# Mutations in an antibody Fv modelled against a hemerythrin family protein

The antibody covered a largely helical surface of its target, a hemerythrin family protein from a Rhodocyclaceae bacterium. Exposed aromatic and aliphatic side chains lay there among charged and small polar ones. All structures and binding effects described here were inferred by computation, and none was observed experimentally.

Target sequence: MPKPIRWNDSMLTGIEEIDRQHRVLVSTLNEVIAHLPDGASDELAERITRDLLSYTLYHFDAEQGLMHTFGYIDACGDDAARHLAQHQAFSERVEALRDQINRGEILDLTQVVRFLQKWLVGHIMNTDLRFGEFVRRERGGVGGSR

Starting Fv: VH: EVQLEQSGAELMKPGASVKISCKATGYTERKGPFEWIKQRPGHSLEWIGEIVPFNGIAYYNEKVKGKVTFTADASSNTAYMQLSSLTSEDSAVYYCARGPPGFAYWGQGTTLTVSS VL: DIELTQSPATLSVTPGDSVSLSCRASQSISVFLHWYQQKSHESPRLLIKYASQSVSGIPSRFSGSGSGTDFTLSINSVETEDFGVYFCQQFSSSPYTFGGGTKLDIK

Co-folded model of the target and the binder:
């Protein structure tokens, strides 16, 4: 059984919009985890999972907008490319999972939730925090720092 | 194409309560929270808050604490805003909005008139 | 609360003129600012996101610039459909706040 994600301040990027979205994603995923043992709530868990996936794409739109606005693509080309590649790979996987759910092909929602949990925590802790550090430097940097 | 359809105009007496609805229709891969915005005649826009429909997480402007309650029905993709203890200061057009990006999609507005 | 001050309050122009609308924040909001247009009796419409980014379906004559506390919306060659009120909105911190608006009138 996947365990709830324990939220803590080390997950904060310092970008209020992104941190609120991360909080929504973590809380929603924890709610799905709480429903997994019942089995009787499969339709509810599937609906929450589907909505979680759509919210994640909204979240990626916000991150990509900020990456462009802060010039992250130009300043940190390798990190930015990895970040965008992670978004693309996850979005493709999300679309595939959504199609499987719509066709009634998901046999074990626990495996979907484990995947989402691992990916989300890894993305926050390894990718979004690096972007958050870049943004903090731009906000507090000495003139012309990009 | 995403569309937000709000409930119709309301004429209310002071002290009453009212509930305004906002239904989202149309296809979108990306779904932001429902945002609520107030506009008094001849005034600017005022952010009231937002609600995430599928888990009910809501954030409120502190100025409306105790006045406004958000609810949502994820299965019908509808958000609700209830205003209580109405006064003439609550007379306004109320909008719902949604992204991405920003507040890109707006409802048509619901006019609330509170008169004694 | 972060206060946004827009100037001028009203700007009268002839179609074809180019204009700049100002929004000043009471503290740094970095690039966390959107611009909206509201025509008479209509809902607001998003024009510019994150201070300077274009929005799909918005004419290219609209552009935004600035960061920190000073922001500008520029309209190159105003058209008759551009008349209305323009609002800036910050989303750097809760509560989100809007400027008082700039009314763009036909001369």

Residues are numbered sequentially along each chain, without an antibody numbering scheme. VH and VL denote the antibody's heavy and light variable domains. Each design was compared with the parent sequence, meaning the best sequence obtained up to that point.

## VH p.Lys31Gly

VH p.Lys31Gly, in CDR-H1, was predicted to be neutral. Lys31 had only grazed target Asp51, Ser54, Tyr55 and Tyr58, and glycine stayed in marginal contact with all but Asp51. The long, charged side chain apparently contributed little. The starting Fv remained the parent sequence.

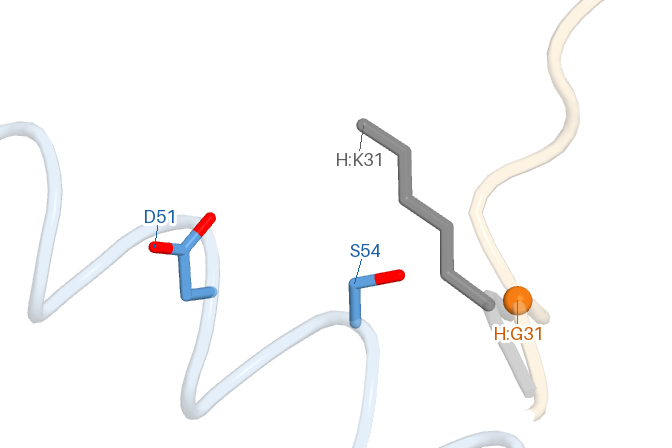
VH p.Lys31Gly is shown near target Asp51 and Ser54, with the old side chain in gray, the new one in orange and target residues in blue. Dashes in these pictures mark polar contacts in a single prediction; the text counts only contacts that most of the models share.

## VH p.Tyr59Asp

In CDR-H2, VH p.Tyr59Asp was predicted to weaken binding severely. Tyr59 had packed against target Arg20, whereas the aspartate variant could not be placed with confidence. An acid might seem a natural partner for arginine, but losing the ring's broad packing surface probably mattered more, although the uncertain structure could not confirm this. The mutation was discarded.

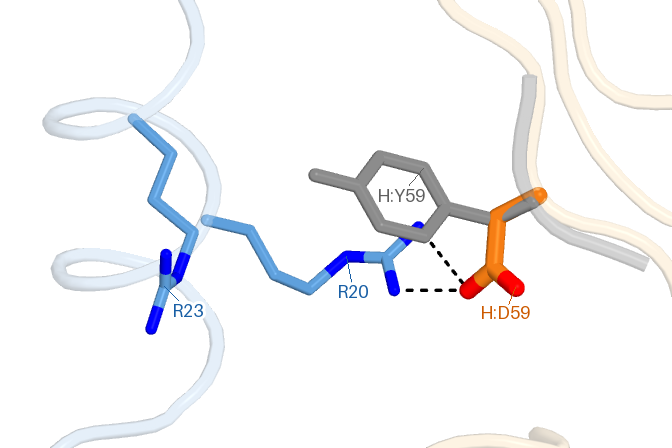
VH p.Tyr59Asp is shown with target Arg20 and Arg23.

## VH p.Tyr59Trp

VH p.Tyr59Trp was predicted to strengthen binding. Tryptophan kept the tyrosine's packing against target Arg20 and also reached target Val24. Its larger ring system plausibly suited a site where an arginine, which can lie against aromatic faces, adjoins a small hydrophobic residue. This design became the parent sequence.

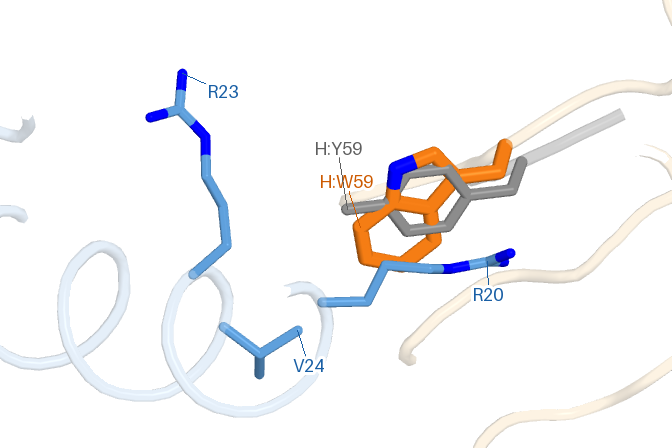
VH p.Tyr59Trp is shown with target Arg20, Arg23 and Val24.

## VL p.Ser30Phe

The CDR-L1 mutation VL p.Ser30Phe was expected to hurt binding. In the parent sequence, serine rested against target Arg139, while phenylalanine touched target Phe70 and Glu138 as well. The contacts did not explain the loss, but they showed that touching more of the target need not improve a design. Ser30 was retained.

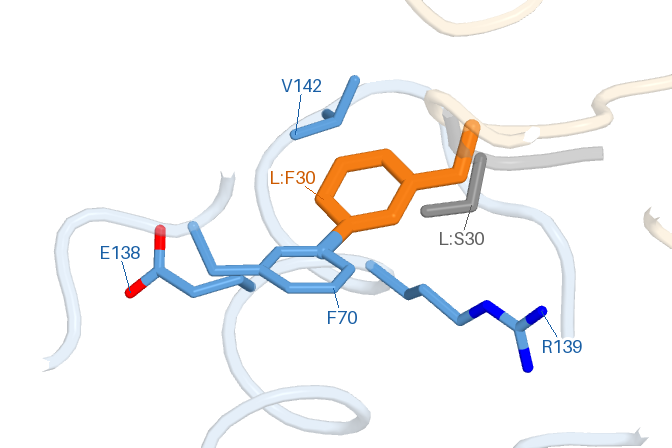
VL p.Ser30Phe is shown with target Phe70, Glu138, Arg139 and Val142.

## VH p.Gly99Lys and VL p.Tyr96Glu

Together, VH p.Gly99Lys in CDR-H3 and VL p.Tyr96Glu in CDR-L3 were predicted to be beneficial. At VL position 96, a hydrogen bond to target Arg20 became a salt bridge. VH Gly99 had made no consistent contact, whereas lysine packed against target Tyr58 but also brought a positive charge close to Arg20. Further along CDR-H3, Pro100 lost its packing on target Tyr58, and Pro101 gained contacts with target Asp61 and Ala62.

The new charge pair and the changed loop contacts may have outweighed any repulsion, but neither mutation was tested alone. Both were carried forward.

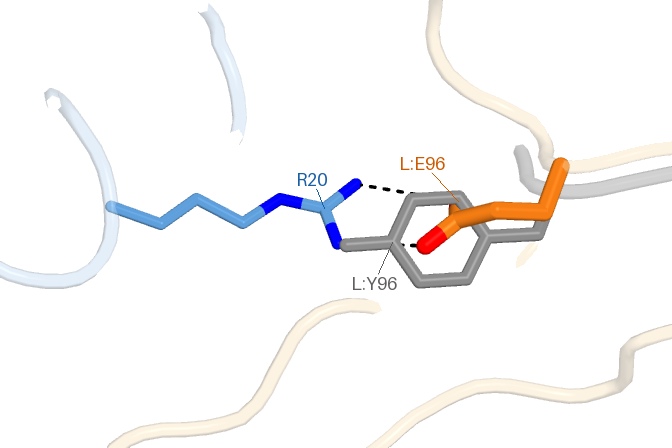
VL p.Tyr96Glu is shown with target Arg20.

## VH p.Lys31Ala

VH p.Lys31Ala left predicted binding essentially unchanged. In this parent sequence, Lys31 packed against target Ser54 and shared a backbone-to-backbone hydrogen bond with it, while alanine merely brushed target Tyr58. As with glycine, the result suggested that the lysine was dispensable. The parent sequence was kept.

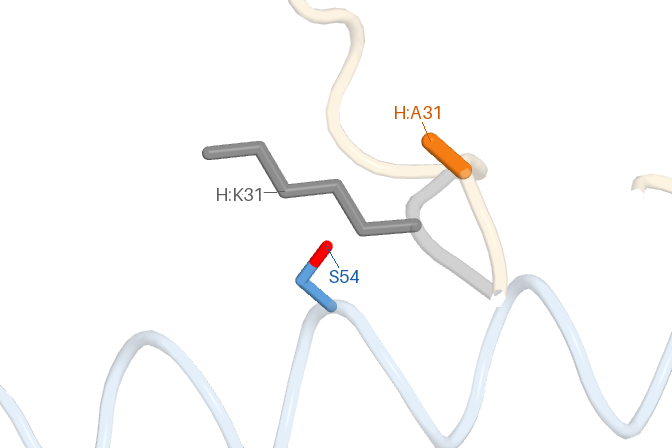
VH p.Lys31Ala is shown with target Ser54.

## VH p.Lys31Ala, p.Ile57Asp and p.Pro100Phe

The combination of VH p.Lys31Ala, p.Ile57Asp and p.Pro100Phe was expected to help binding. In CDR-H2, Ile57 had packed on target Val24; aspartate instead formed a hydrogen bond with target Ser27, as did the nearby VH Asn55. Ala31 gave up the contacts with target Ser54 and only skirted target Tyr55 and Tyr58. Phe100, like the proline it replaced, made little contact with target Tyr58.

Elsewhere, VH Glu29 gained a salt bridge to target Arg98. Packing was lost between VH Arg30 and target Asp61, VH Lys99 and target Tyr58, and VL Val31 and target Thr69. The added polar bonds offered a possible explanation for the gain, though no single mutation could be credited. All three entered the parent sequence.

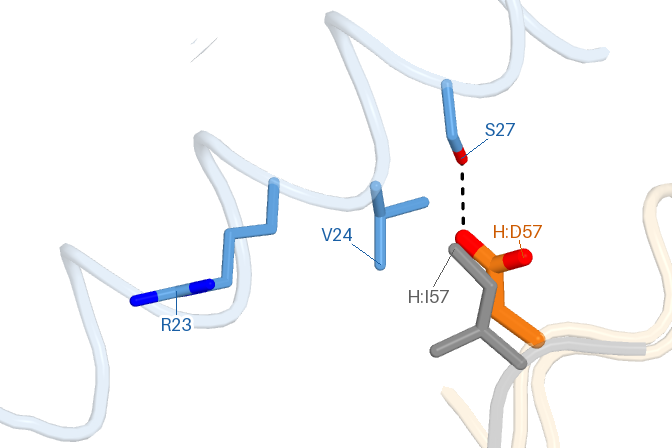
VH p.Ile57Asp is shown with target Arg23, Val24 and Ser27.

## VH p.Asp57Ile and p.Trp59Tyr

Restoring two starting residues with VH p.Asp57Ile and p.Trp59Tyr was predicted to be deleterious. Isoleucine recovered its packing on target Val24, but the hydrogen bonds from VH positions 55 and 57 to target Ser27 disappeared. Tyrosine packed on target Arg20 without the tryptophan's reach to Val24.

VL Val31 regained target Thr69. The VL Glu96 salt bridge to Arg20, absent from the parent's model, also returned, along with the close approach of VH Lys99 to that arginine. These changes evidently did not compensate, and neither reversion was kept.

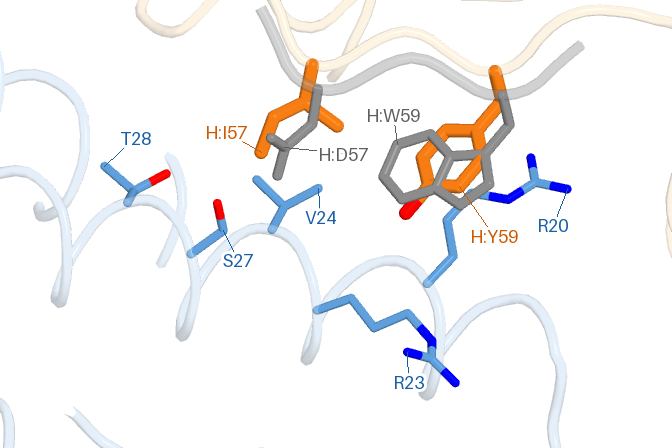
VH p.Asp57Ile and p.Trp59Tyr are shown with target Arg20, Arg23, Val24, Ser27 and Thr28.

## VH p.Asp57Tyr and VL p.Ser94Asn

Pairing VH p.Asp57Tyr with VL p.Ser94Asn was expected to hurt binding badly. Tyr57 barely reached target Ser27, losing the aspartate's hydrogen bond. In CDR-L3, Ser94 had bonded to target Glu16 through its backbone and had also hydrogen-bonded to target Arg20, whereas asparagine only grazed both.

VH Arg30 also lost its salt bridge to target Glu95. VH Ala31 gained a backbone hydrogen bond to target Ser54, and VH Lys99 lay against target Tyr58 and near Arg20. The loss of polar bonds at several sites may have been responsible, but the two mutations could not be separated. Both were discarded.

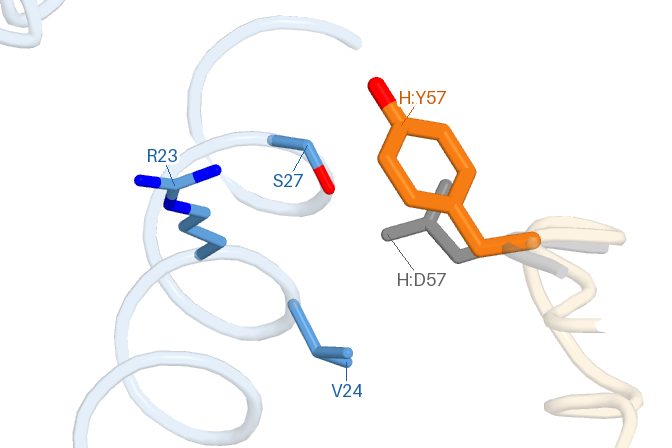
VH p.Asp57Tyr is shown with target Arg23, Val24 and Ser27.

## VH p.Phe54Arg and p.Asp57Thr

A large loss of binding was predicted for VH p.Phe54Arg with p.Asp57Thr. Phe54, in CDR-H2, had packed against target Val24, Thr28, Asp51 and Tyr55. Arginine touched target Ile48 and formed a salt bridge with Asp51, but left the rest of that patch. Thr57 did not reproduce the hydrogen bond to target Ser27.

In addition, VH Glu50 lost packing on target Arg20, VH Glu29 gained a backbone hydrogen bond to target Arg98, and VH Lys99 again approached target Arg20 and Tyr58. A salt bridge was probably a poor exchange for a well-seated ring, although the threonine may have shared the cost. The parent sequence stood.

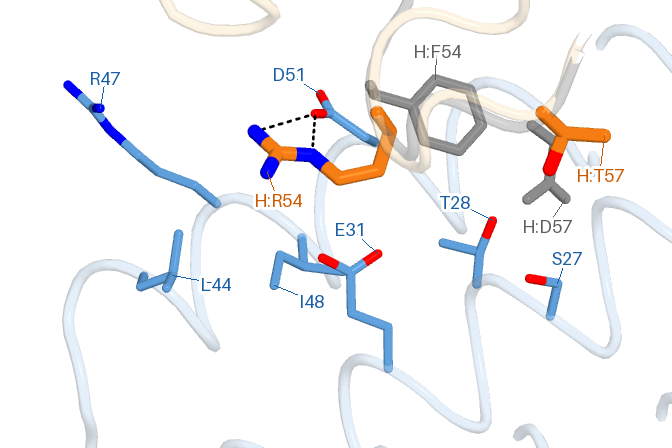
VH p.Phe54Arg and p.Asp57Thr are shown with target Ser27, Thr28, Glu31, Leu44, Arg47, Ile48 and Asp51.

## VH p.Trp59Tyr

On its own, VH p.Trp59Tyr was predicted to weaken binding. Packing on target Arg20 and Val24 gave way to marginal contact with those residues and target Arg23, and VH Asn55 lost its bond to target Ser27. Both the VL Glu96 salt bridge and the VH Lys99 like-charge approach to Arg20 reappeared.

Tryptophan was thus favored over tyrosine in two backgrounds, and it was retained. Because this reversion was unfavorable by itself, the earlier double reversion did not establish a separate benefit for VH Asp57.

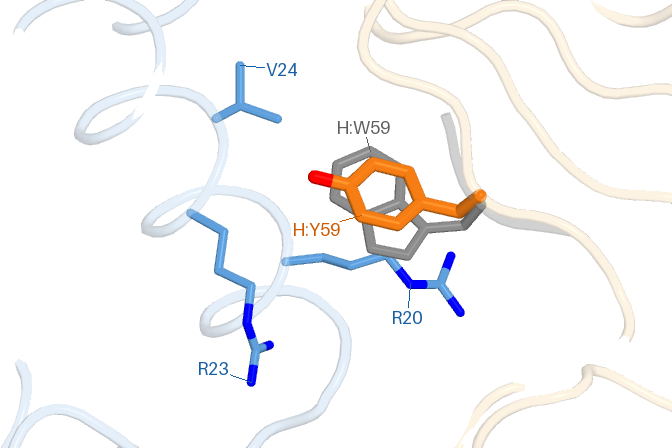
VH p.Trp59Tyr is shown with target Arg20, Arg23 and Val24.

## VL p.Ser94Tyr

VL p.Ser94Tyr was predicted to be neutral. The backbone hydrogen bond to target Glu16 persisted, and packing against Glu16 and Arg20 replaced the serine's hydrogen bond to target Arg20. VH Glu50 lost its packing on that arginine. The position appeared to accommodate a large ring without profiting from it, and serine stayed.

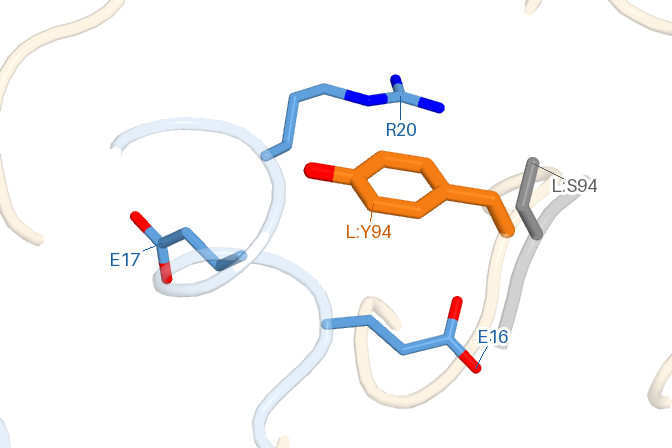
VL p.Ser94Tyr is shown with target Glu16, Glu17 and Arg20.

## VL p.Ser93Ala and p.Ser94Gly

Combining VL p.Ser93Ala and p.Ser94Gly had no appreciable effect on predicted binding. Ala93 lost the serine's slight contact with target Glu16. Gly94 only brushed Glu16 and kept neither hydrogen bond made by Ser94.

Those bonds therefore seemed dispensable. This cast suspicion on VH Tyr57 in the earlier pairing with VL Asn94, although a penalty specific to asparagine could not be excluded. The parent sequence was unchanged.

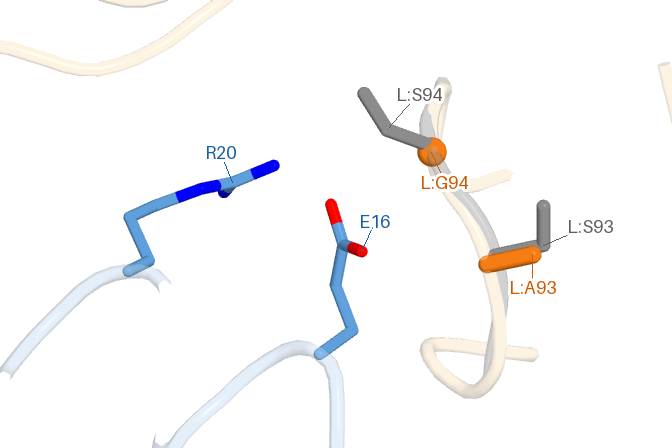
VL p.Ser93Ala and p.Ser94Gly are shown with target Glu16 and Arg20.

## VH p.Phe54Lys

VH p.Phe54Lys was predicted to be strongly deleterious. Lysine packed only on target Asp51, abandoning the phenylalanine's contacts with target Val24, Thr28 and Tyr55. The antibody shifted on the target, and VH Asn55 lost its hydrogen bond to target Ser27.

This single mutation agreed with the arginine-containing design, suggesting that the patch needed a hydrophobic ring more than a countercharge for Asp51. Phe54 was retained.

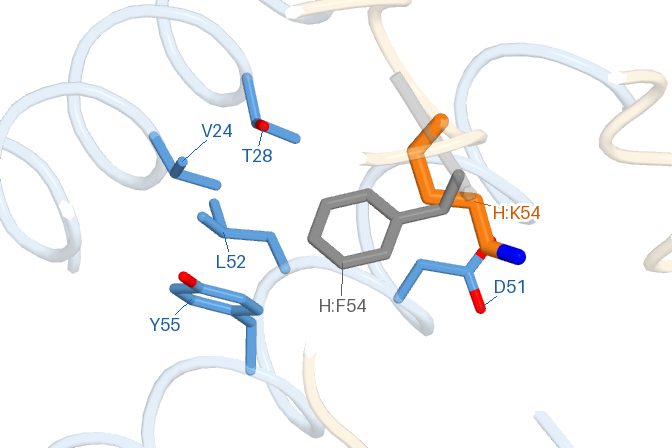
VH p.Phe54Lys is shown with target Val24, Thr28, Asp51, Leu52 and Tyr55.

## VH p.Arg30Pro

In CDR-H1, VH p.Arg30Pro was expected to hurt binding. Arginine had packed on target Leu57 while forming salt bridges with target Asp61 and Glu95. Proline packed on Leu57 and target Tyr58 but could not pair with either acid.

VH Lys99 came close to target Arg20 and Tyr58, and VL Val31 touched target Thr69. The missing salt bridges were the likeliest cause of the loss, perhaps compounded by proline's restricted backbone. The mutation was not adopted.

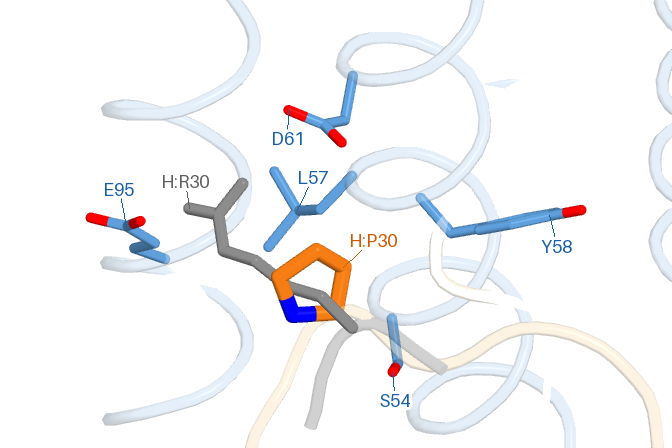
VH p.Arg30Pro is shown with target Ser54, Leu57, Tyr58, Asp61 and Glu95.

## The resulting Fv

The best design overall carried VH p.Lys31Ala, p.Ile57Asp, p.Tyr59Trp, p.Gly99Lys and p.Pro100Phe, together with VL p.Tyr96Glu. It was predicted to bind far better than the starting Fv, and its interface was modelled with confidence.

Final Fv: VH: EVQLEQSGAELMKPGASVKISCKATGYTERAGPFEWIKQRPGHSLEWIGEIVPFNGDAWYNEKVKGKVTFTADASSNTAYMQLSSLTSEDSAVYYCARKFPGFAYWGQGTTLTVSS VL: DIELTQSPATLSVTPGDSVSLSCRASQSISVFLHWYQQKSHESPRLLIKYASQSVSGIPSRFSGSGSGTDFTLSINSVETEDFGVYFCQQFSSSPETFGGGTKLDIK

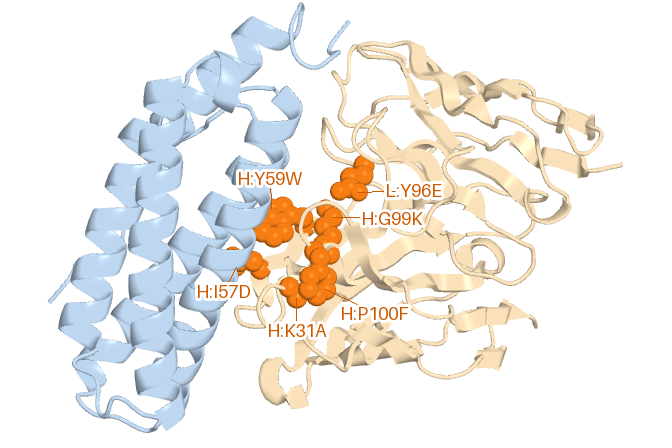
The whole final complex is shown with the target in pale blue, the antibody in pale orange and the side chains that differ from the start as orange spheres.

## What the predictions favored on this target

The clearest preferences were aromatic and lay in CDR-H2: phenylalanine at VH 54, against target Val24, Thr28, Asp51 and Tyr55, and tryptophan at VH 59, across target Arg20 and Val24. Arginine was favored over proline at VH 30, where it paired with target Asp61 and Glu95.

The best design also placed the hydrogen-bonding VH Asn55 and Asp57 at target Ser27, and the acidic VH Glu29 and Glu50 at target Arg98 and Arg20, respectively. VH Pro33 and Pro101 packed on target Tyr58, while VL Val31, Phe32 and Tyr50 covered the patch formed by target Leu66, Thr69 and Phe70. These contributions were not individually tested. VH Lys99, VH Phe100 and VL Glu96 arrived in favorable combinations but had no firm contacts in the final model, leaving their roles uncertain. VH 31 tolerated small residues, and VL 93 and 94 tolerated some substitution without gain.

The predictions argued against phenylalanine at VL 30 and, more tentatively, tyrosine at VH 57. Most strongly, they argued against replacing the rings at VH 54 and 59 with charged side chains, even where an opposite charge lay nearby on the target.